The target was an anti-sigma factor antagonist from Acidobacteriota, possibly a single domain of the protein.

Target sequence: MGEIVSISGRVAIDTSSRMRDRLADALRSKPDALTIDLTQVDYMDTSGLATLIEAMRLARQQNTELLLRGVQEQPRYLLRVSDLDRVFPIEEDAKP

Starting antibody Fv, with heavy (HC) and light (LC) chains each numbered sequentially: VH: EVQLVESGGGLVQPGGSLRLSCAASGFTISEYYIHWVRQAPGKGLEWVASIRLLSNKIYYADSVKGRFTISADTSKNTAYLQMNSLRAEDTAVYYCAREGYEGRRNTNALHYWGQGTLVTVSS VL: DIQMTQSPSSLSASVGDRVTITCRASQSVRRWLAWYQQKPGKAPKLLIYSATSLQSGVPSRFSGSRSGTDFTLTISSLQPEDFATYYCQQGFDFPYTFGQGTKVEIK

Folding the sequences together gives this model.
Amino acid sequence: MGEIVSISGRVAIDTSSRMRDRLADALRSKPDALTIDLTQVDYMDTSGLATLIEAMRLARQQNTELLLRGVQEQPRYLLRVSDLDRVFPIEEDAKP
Amino acid sequence: EVQLVESGGGLVQPGGSLRLSCAASGFTISEYYIHWVRQAPGKGLEWVASIRLLSNKIYYADSVKGRFTISADTSKNTAYLQMNSLRAEDTAVYYCAREGYEGRRNTNALHYWGQGTLVTVSS
Amino acid sequence: DIQMTQSPSSLSASVGDRVTITCRASQSVRRWLAWYQQKPGKAPKLLIYSATSLQSGVPSRFSGSRSGTDFTLTISSLQPEDFATYYCQQGFDFPYTFGQGTKVEIK
């Protein structure tokens, strides 16, 4: 059973705790997969990255497949320079 | 068109050195993982080293740590493998390969390969 | 390091046969499993990535599957050009590791 969590707006130090709480709640049920939809996120800083890393660690511990969807240009660049684009699987958008 | 062309292989004595080159075209070498993979005669594939300048990452197989150095020169769009203190067991065809980034999908697989260059370490 | 164990080491089959090659990882590699074909004197060629995804330009007779840490490459109807050695590779963690290879010979 897969879960989808859609994040919107800026993901920065002042908002990343809400994202952390939402991801933790979704992972609590130990789904087979968790998709994090970032389509509405046009900015992310290192606190946002830390939140994604934390979610990935928990997902791996409980055998949840964690996937990113809708990664916009700025968050994608951040993932690439941090070498996390090889760690996070990135899906194509849900529709054309 | 993505292409990778290795050069610099040859015959060298044990303890010697060689530098391999991997000339890239059709993409900017600094943005992708470039890997060296070797294959000893009649044997399987062995990963050797990787570099990605964009993320400042370099990795080595334990069998070559301290002896081999991977690098890349963005102005020449070329990766290098400096091989020092060569041993007979380093004899192999050395391939360079680029990791896959088709669109936004990360594959962690080797989508493009060069033709290989032979390194023979023999007395 | 993650060990990749292929079986069989070699096989002989007739044109039209269904051929199955297996690869077992010593620990979970998730979806990060690729299959390569290598013909004598040539560089390896990617067939399957992410366990089940067919690389562009690869004939549809090739398919990949996963069950836990067991991975399978299937050639549904073997063709003469499929004579080659096949390798699996995990991309989950460095060092990347390959299976020892499976040589497929056409009778």

However plausible, all the structures and binding effects described here were computed, not measured.

## Round 1: LC 30

The swap of LC arginine 30 to glutamine was predicted to bind the target about the same. Arg30, in CDR-L1, had rested against target Arg60. The neutral Gln30 lay against target Glu65 instead, and LC Arg66 gained a salt bridge to that glutamate. The rearrangement brought no clear benefit, so the starting antibody remained the working design.

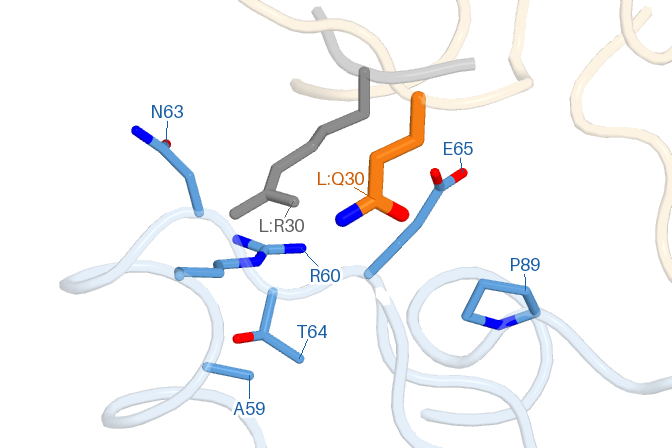
LC arginine 30 to glutamine near target Arg60 and Glu65, with the old side chain gray, the new one orange and target residues blue. Each close-up shows one of several predicted models, with close polar atoms joined by dashes; the discussion ignores those that don't recur across predictions.

## Round 2: LC 92

When LC phenylalanine 92 to glutamate was assessed, the variant far outperformed the working design in predicted binding. Phe92, in CDR-L3, had only grazed target Arg86, whereas Glu92 formed a salt bridge with target Arg60. LC Arg30 also gained a hydrogen bond to the backbone of target Val87. An underused aromatic ring had become a complementary charge, which probably explained the gain. This became the working design.

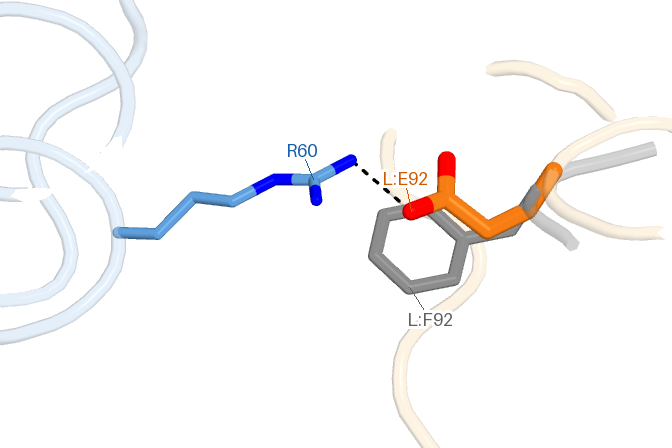
LC phenylalanine 92 to glutamate, with target Arg60.

## Round 3: HC 54 and LC 30

Once the binder took on HC leucine 54 to glutamate and LC arginine 30 to glutamine, its predicted engagement was greatly impaired. Leu54, in CDR-H2, had nestled against target Arg80 and Val81; Glu54 traded that packing for a salt bridge to Arg80. Gln30 lacked the hydrogen bond to target Val87, and LC Arg31 lost its salt bridge to target Glu65. HC Arg105 picked up contacts around target Arg86, apparently without compensating. This round could not divide the loss between the swaps, and both were dropped.

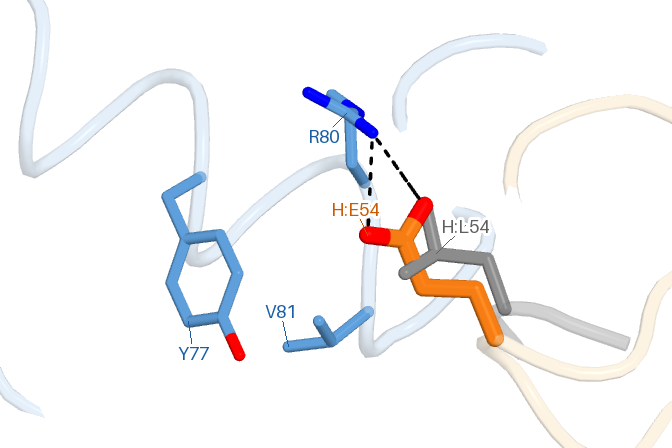
HC leucine 54 to glutamate, with target Tyr77, Arg80 and Val81.

## Round 4: LC 30

The computed estimate was that LC arginine 30 to glutamine, alone, weakened binding. Gln30 lay against target Arg60 without the repulsion of like charges, but gave up the hydrogen bond to target Val87. That bond had appeared only with LC Glu92, which may be why the same swap was harmless in round 1. The loss was smaller than in round 3, suggesting that HC Glu54 had added a cost there. Arg30 stayed.

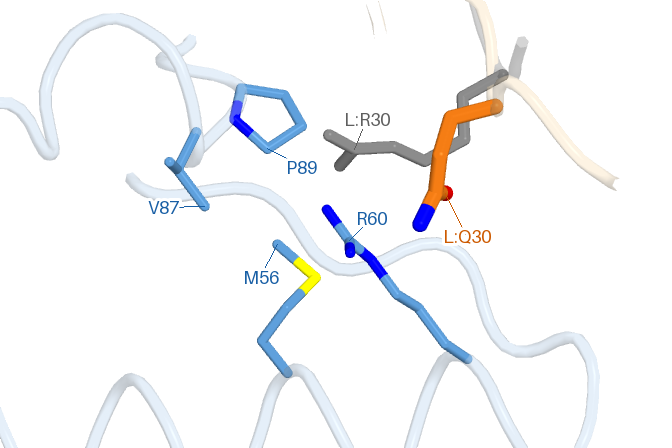
LC arginine 30 to glutamine, with target Arg60 and Val87.

## Round 5: HC 57

With HC lysine 57 to leucine, the complex was expected to be far less stable. Both side chains sat against target Asp83 from CDR-H2, so the contacts did not explain the drop. Plausibly, a positive charge suited this acidic neighbour even without a salt bridge, while leucine offered it nothing polar. Lys57 was retained.

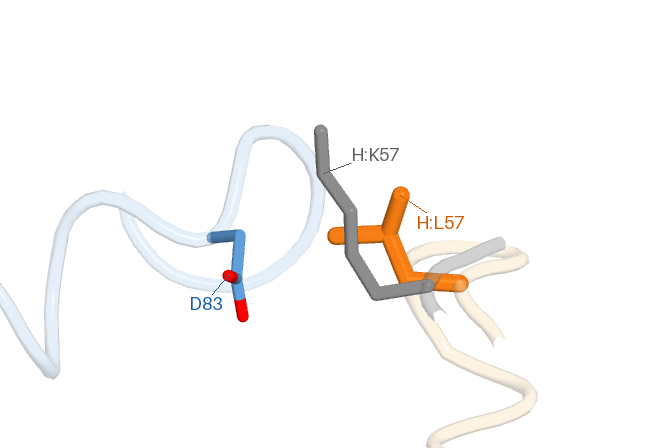
HC lysine 57 to leucine, with target Asp83.

## Round 6: HC 102 and HC 104

Per the model, HC glutamate 102 to isoleucine with HC arginine 104 to glycine probably left recognition intact. Neither residue at position 102 of CDR-H3 touched the target consistently. Arg104 had hydrogen-bonded to the backbone of target Val71 while pressing against the like-charged target Arg76; Gly104 merely brushed target Asp85 and Ile90. HC Asn106 gained a hydrogen bond to Asp85. Gains and losses may have cancelled, and the working design stood.

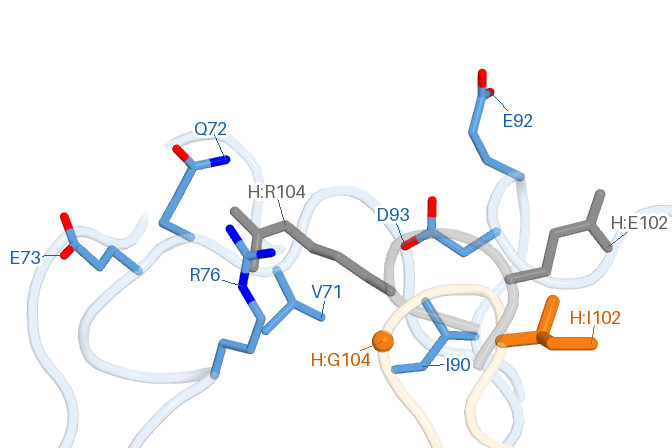
HC glutamate 102 to isoleucine and HC arginine 104 to glycine, with target Val71, Arg76 and Ile90.

## Round 7: HC 32 and HC 104

The variant with HC tyrosine 32 to histidine and HC arginine 104 to glycine was predicted to bind better. Tyr32, in CDR-H1, had made no lasting contact, while His32 lightly touched target Arg80. Gly104 again removed both the bond to target Val71 and the positive charge beside target Arg76.

Contacts also shifted around Arg80. HC Glu31 exchanged its salt bridge there for a hydrogen bond from its own backbone, HC Arg52 bonded to the Arg80 backbone, and HC Tyr101 moved from target Asp85 onto Arg80. This closer fit may have helped, but neither swap was tested alone. Both entered the working design.

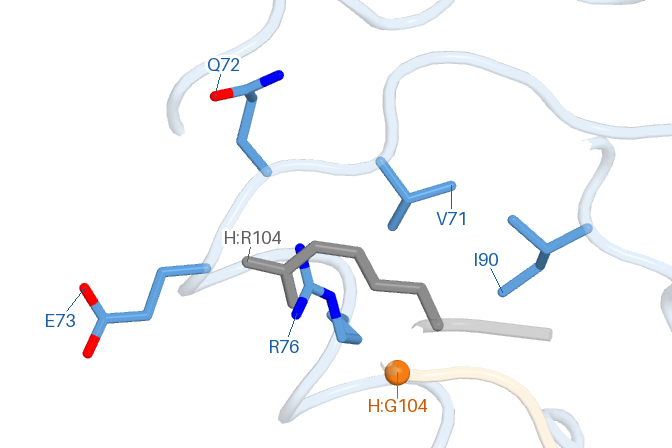
HC arginine 104 to glycine, with target Val71, Arg76 and Ile90.

## Round 8: LC 30

Assessed in this new setting, LC arginine 30 to glutamine underperformed the working design in predicted binding. Arg30 had bonded to the backbone of target Val87, but Gln30 held no consistent contact. Further away, HC Glu31 reverted to its salt bridge with target Arg80, and HC Arg52 lost its bond to that residue's backbone. Arg30 may therefore have helped to position the whole Fv, and it was kept.

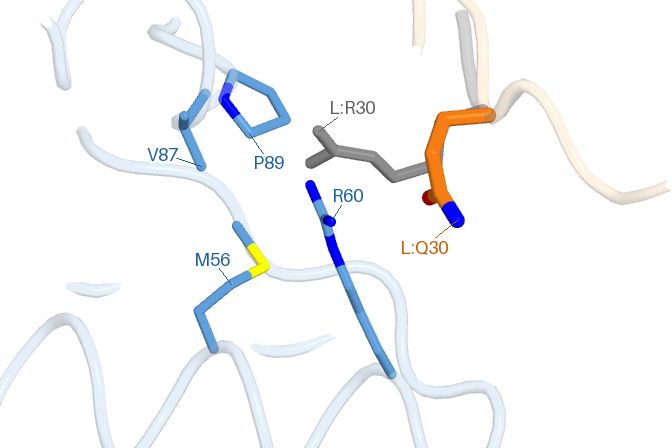
LC arginine 30 to glutamine, with target Met56, Arg60 and Val87.

## Round 9: LC 30 and LC 94

When the binder took on LC arginine 30 to glutamine and LC phenylalanine 94 to tyrosine, its modelled engagement fell sharply. Gln30 again lacked the bond to target Val87. Phe94, in CDR-L3, had lain against target Arg86, which Tyr94 scarcely reached. The backbone hydrogen bonds at target Arg80 disappeared too. The drop exceeded that for Gln30 alone, suggesting a further cost from the tyrosine. Neither swap was adopted.

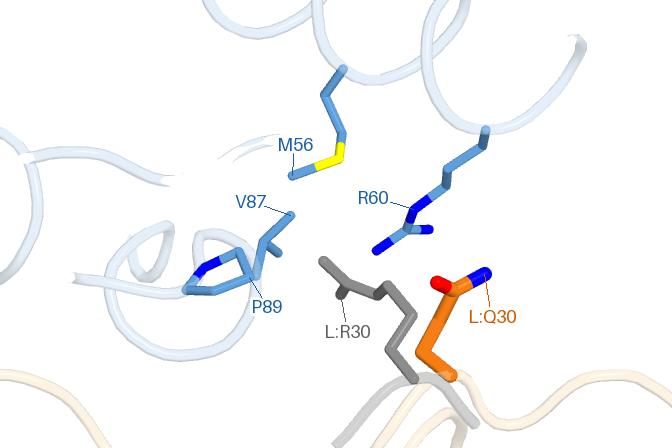
LC arginine 30 to glutamine, with target Arg60, Val87 and Pro89.

## Round 10: LC 93

The prediction was that LC aspartate 93 to glycine left binding essentially unchanged. Both residues only skimmed target Arg86. Although an aspartate near an arginine might look useful, this one had formed no salt bridge and seemed to contribute little. The working design kept Asp93.

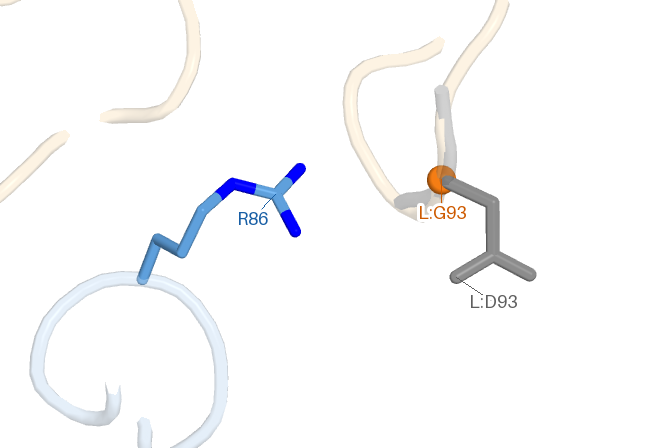
LC aspartate 93 to glycine, with target Arg86.

## Round 11: HC 54

After the binder acquired HC leucine 54 to aspartate, the modelled complex was less stable. Asp54 formed a salt bridge with target Arg80 but lost leucine's packing against Arg80 and target Val81. HC Ser55 also left Val81, and HC Tyr101 left Arg80. As with glutamate in round 3, an ion pair seemed a poor substitute for nonpolar coverage of this patch. Leu54 remained.

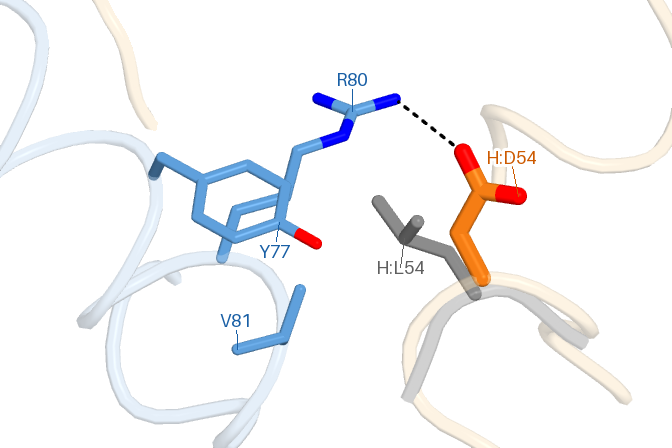
HC leucine 54 to aspartate, with target Tyr77, Arg80 and Val81.

## Round 12: HC 31 and HC 106

Per the model, HC glutamate 31 to asparagine with HC asparagine 106 to tyrosine probably impaired recognition severely. Glu31 had bonded through its backbone to target Arg80, and Asn106 had fitted against target Asp85 and Arg86. The variant could not be placed reliably on the target, so its contacts were unknown. A bulky tyrosine might have crowded the site, but the loss could not be assigned to either swap. Both were discarded.

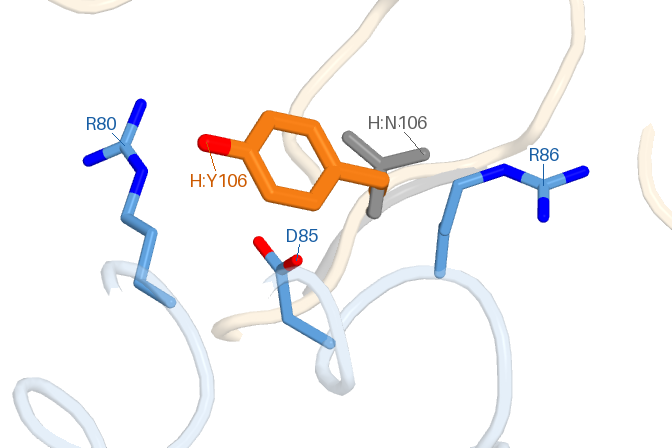
HC asparagine 106 to tyrosine, laid onto the earlier design's pose, with target Arg80, Asp85 and Arg86.

## Round 13: LC 94

The variant with only LC phenylalanine 94 to tyrosine was predicted to bind worse. Tyr94 still lay against target Arg86, but the backbone of LC Gly91 lost its hydrogen bond to that arginine. HC Tyr59 gained one to target Asp83. Taken with round 9, this suggested that the added hydroxyl disturbed the fit around Arg86. Phe94 was kept.

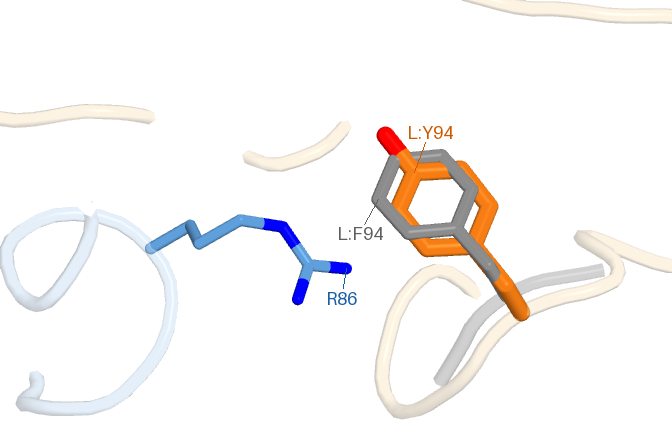
LC phenylalanine 94 to tyrosine, with target Arg86.

## Round 14: LC 30 and LC 31

Assessed together, LC arginine 30 to glutamine and LC arginine 31 to serine performed like the working design in predicted binding. Gln30 lost the bond to target Val87, and Ser31 gave up Arg31's salt bridge to target Glu65 and its contact with target Pro89. HC Gly103 gained a backbone-to-backbone hydrogen bond with target Asp93. That may have compensated, though the contacts did not clearly explain why this pair fared better than Gln30 alone. The working design was unchanged.

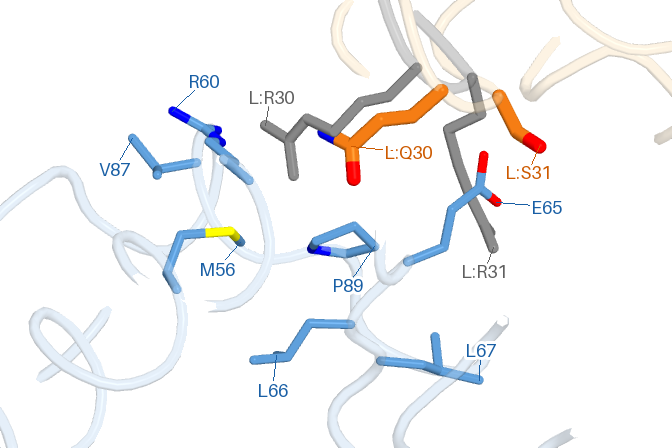
LC arginine 30 to glutamine and LC arginine 31 to serine, with target Arg60, Glu65, Val87 and Pro89.

## Round 15: HC 54 and LC 30

When the current design took on HC leucine 54 to glutamate and LC arginine 30 to glutamine, its predicted engagement was impaired. Glu54 lay along target Arg80 and formed a salt bridge with it, but neither Glu54 nor HC Ser55 contacted target Val81. The bond from LC position 30 to target Val87 was lost, as were the backbone bonds at Arg80. Gln30 alone had already lowered predicted binding, so glutamate's share was uncertain. Neither swap was carried forward.

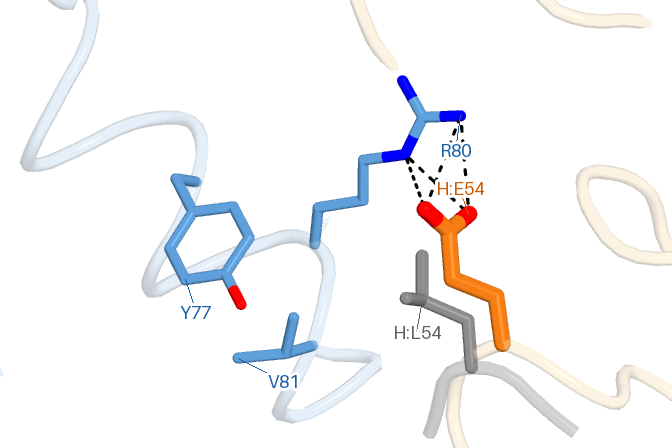
HC leucine 54 to glutamate, with target Tyr77, Arg80 and Val81.

## The final design

The best design overall came from round 7 and carried LC phenylalanine 92 to glutamate, HC tyrosine 32 to histidine and HC arginine 104 to glycine. It was predicted to bind far better than the starting antibody, with moderate confidence in the modelled interface.

Final sequence: VH: EVQLVESGGGLVQPGGSLRLSCAASGFTISEHYIHWVRQAPGKGLEWVASIRLLSNKIYYADSVKGRFTISADTSKNTAYLQMNSLRAEDTAVYYCAREGYEGGRNTNALHYWGQGTLVTVSS VL: DIQMTQSPSSLSASVGDRVTITCRASQSVRRWLAWYQQKPGKAPKLLIYSATSLQSGVPSRFSGSRSGTDFTLTISSLQPEDFATYYCQQGEDFPYTFGQGTKVEIK

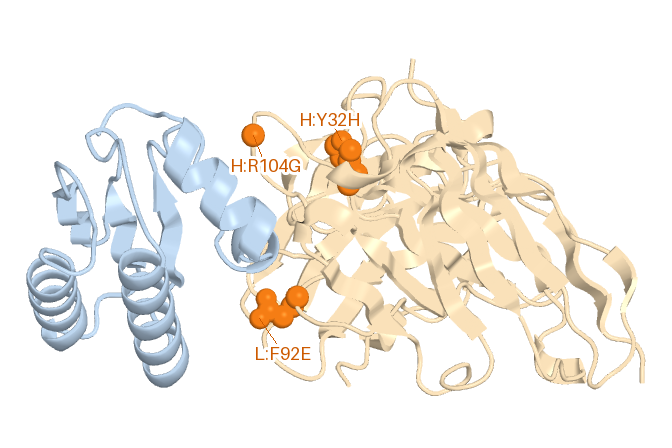
The whole final complex, with the target pale blue, the binder pale orange and the side chains that differ from the start as orange spheres.

## What the predictions favored

The interface centred on the target stretch from Arg80 to Glu92, with Arg60 and Glu65 alongside. The clearest gain came from an acidic side chain at LC 92, facing target Arg60. Target Arg80 and Val81, by contrast, favored nonpolar leucine at HC 54, and target Arg86 favored phenylalanine at LC 94.

The acidic target residues Asp83 and Asp85 suited basic and polar partners: HC Lys57 and, although never varied, HC Arg52, Tyr33 and Ser55. HC Arg105 paired with target Glu92, while HC Asn106 and Asn108 lay against target Arg86. Once LC Glu92 was present, arginine was preferred at LC 30, where it reached the target Val87 backbone, although replacing LC Arg30 and Arg31 together was tolerated. HC His32 and Gly104 were favored as a pair, and LC 93 tolerated glycine.

The predictions argued against acids at HC 54, leucine at HC 57, tyrosine at LC 94, glutamine alone at LC 30 once LC Glu92 was in place, and HC Asn31 combined with HC Tyr106. A new salt bridge was favored where it replaced a marginal contact, but not where it displaced established packing.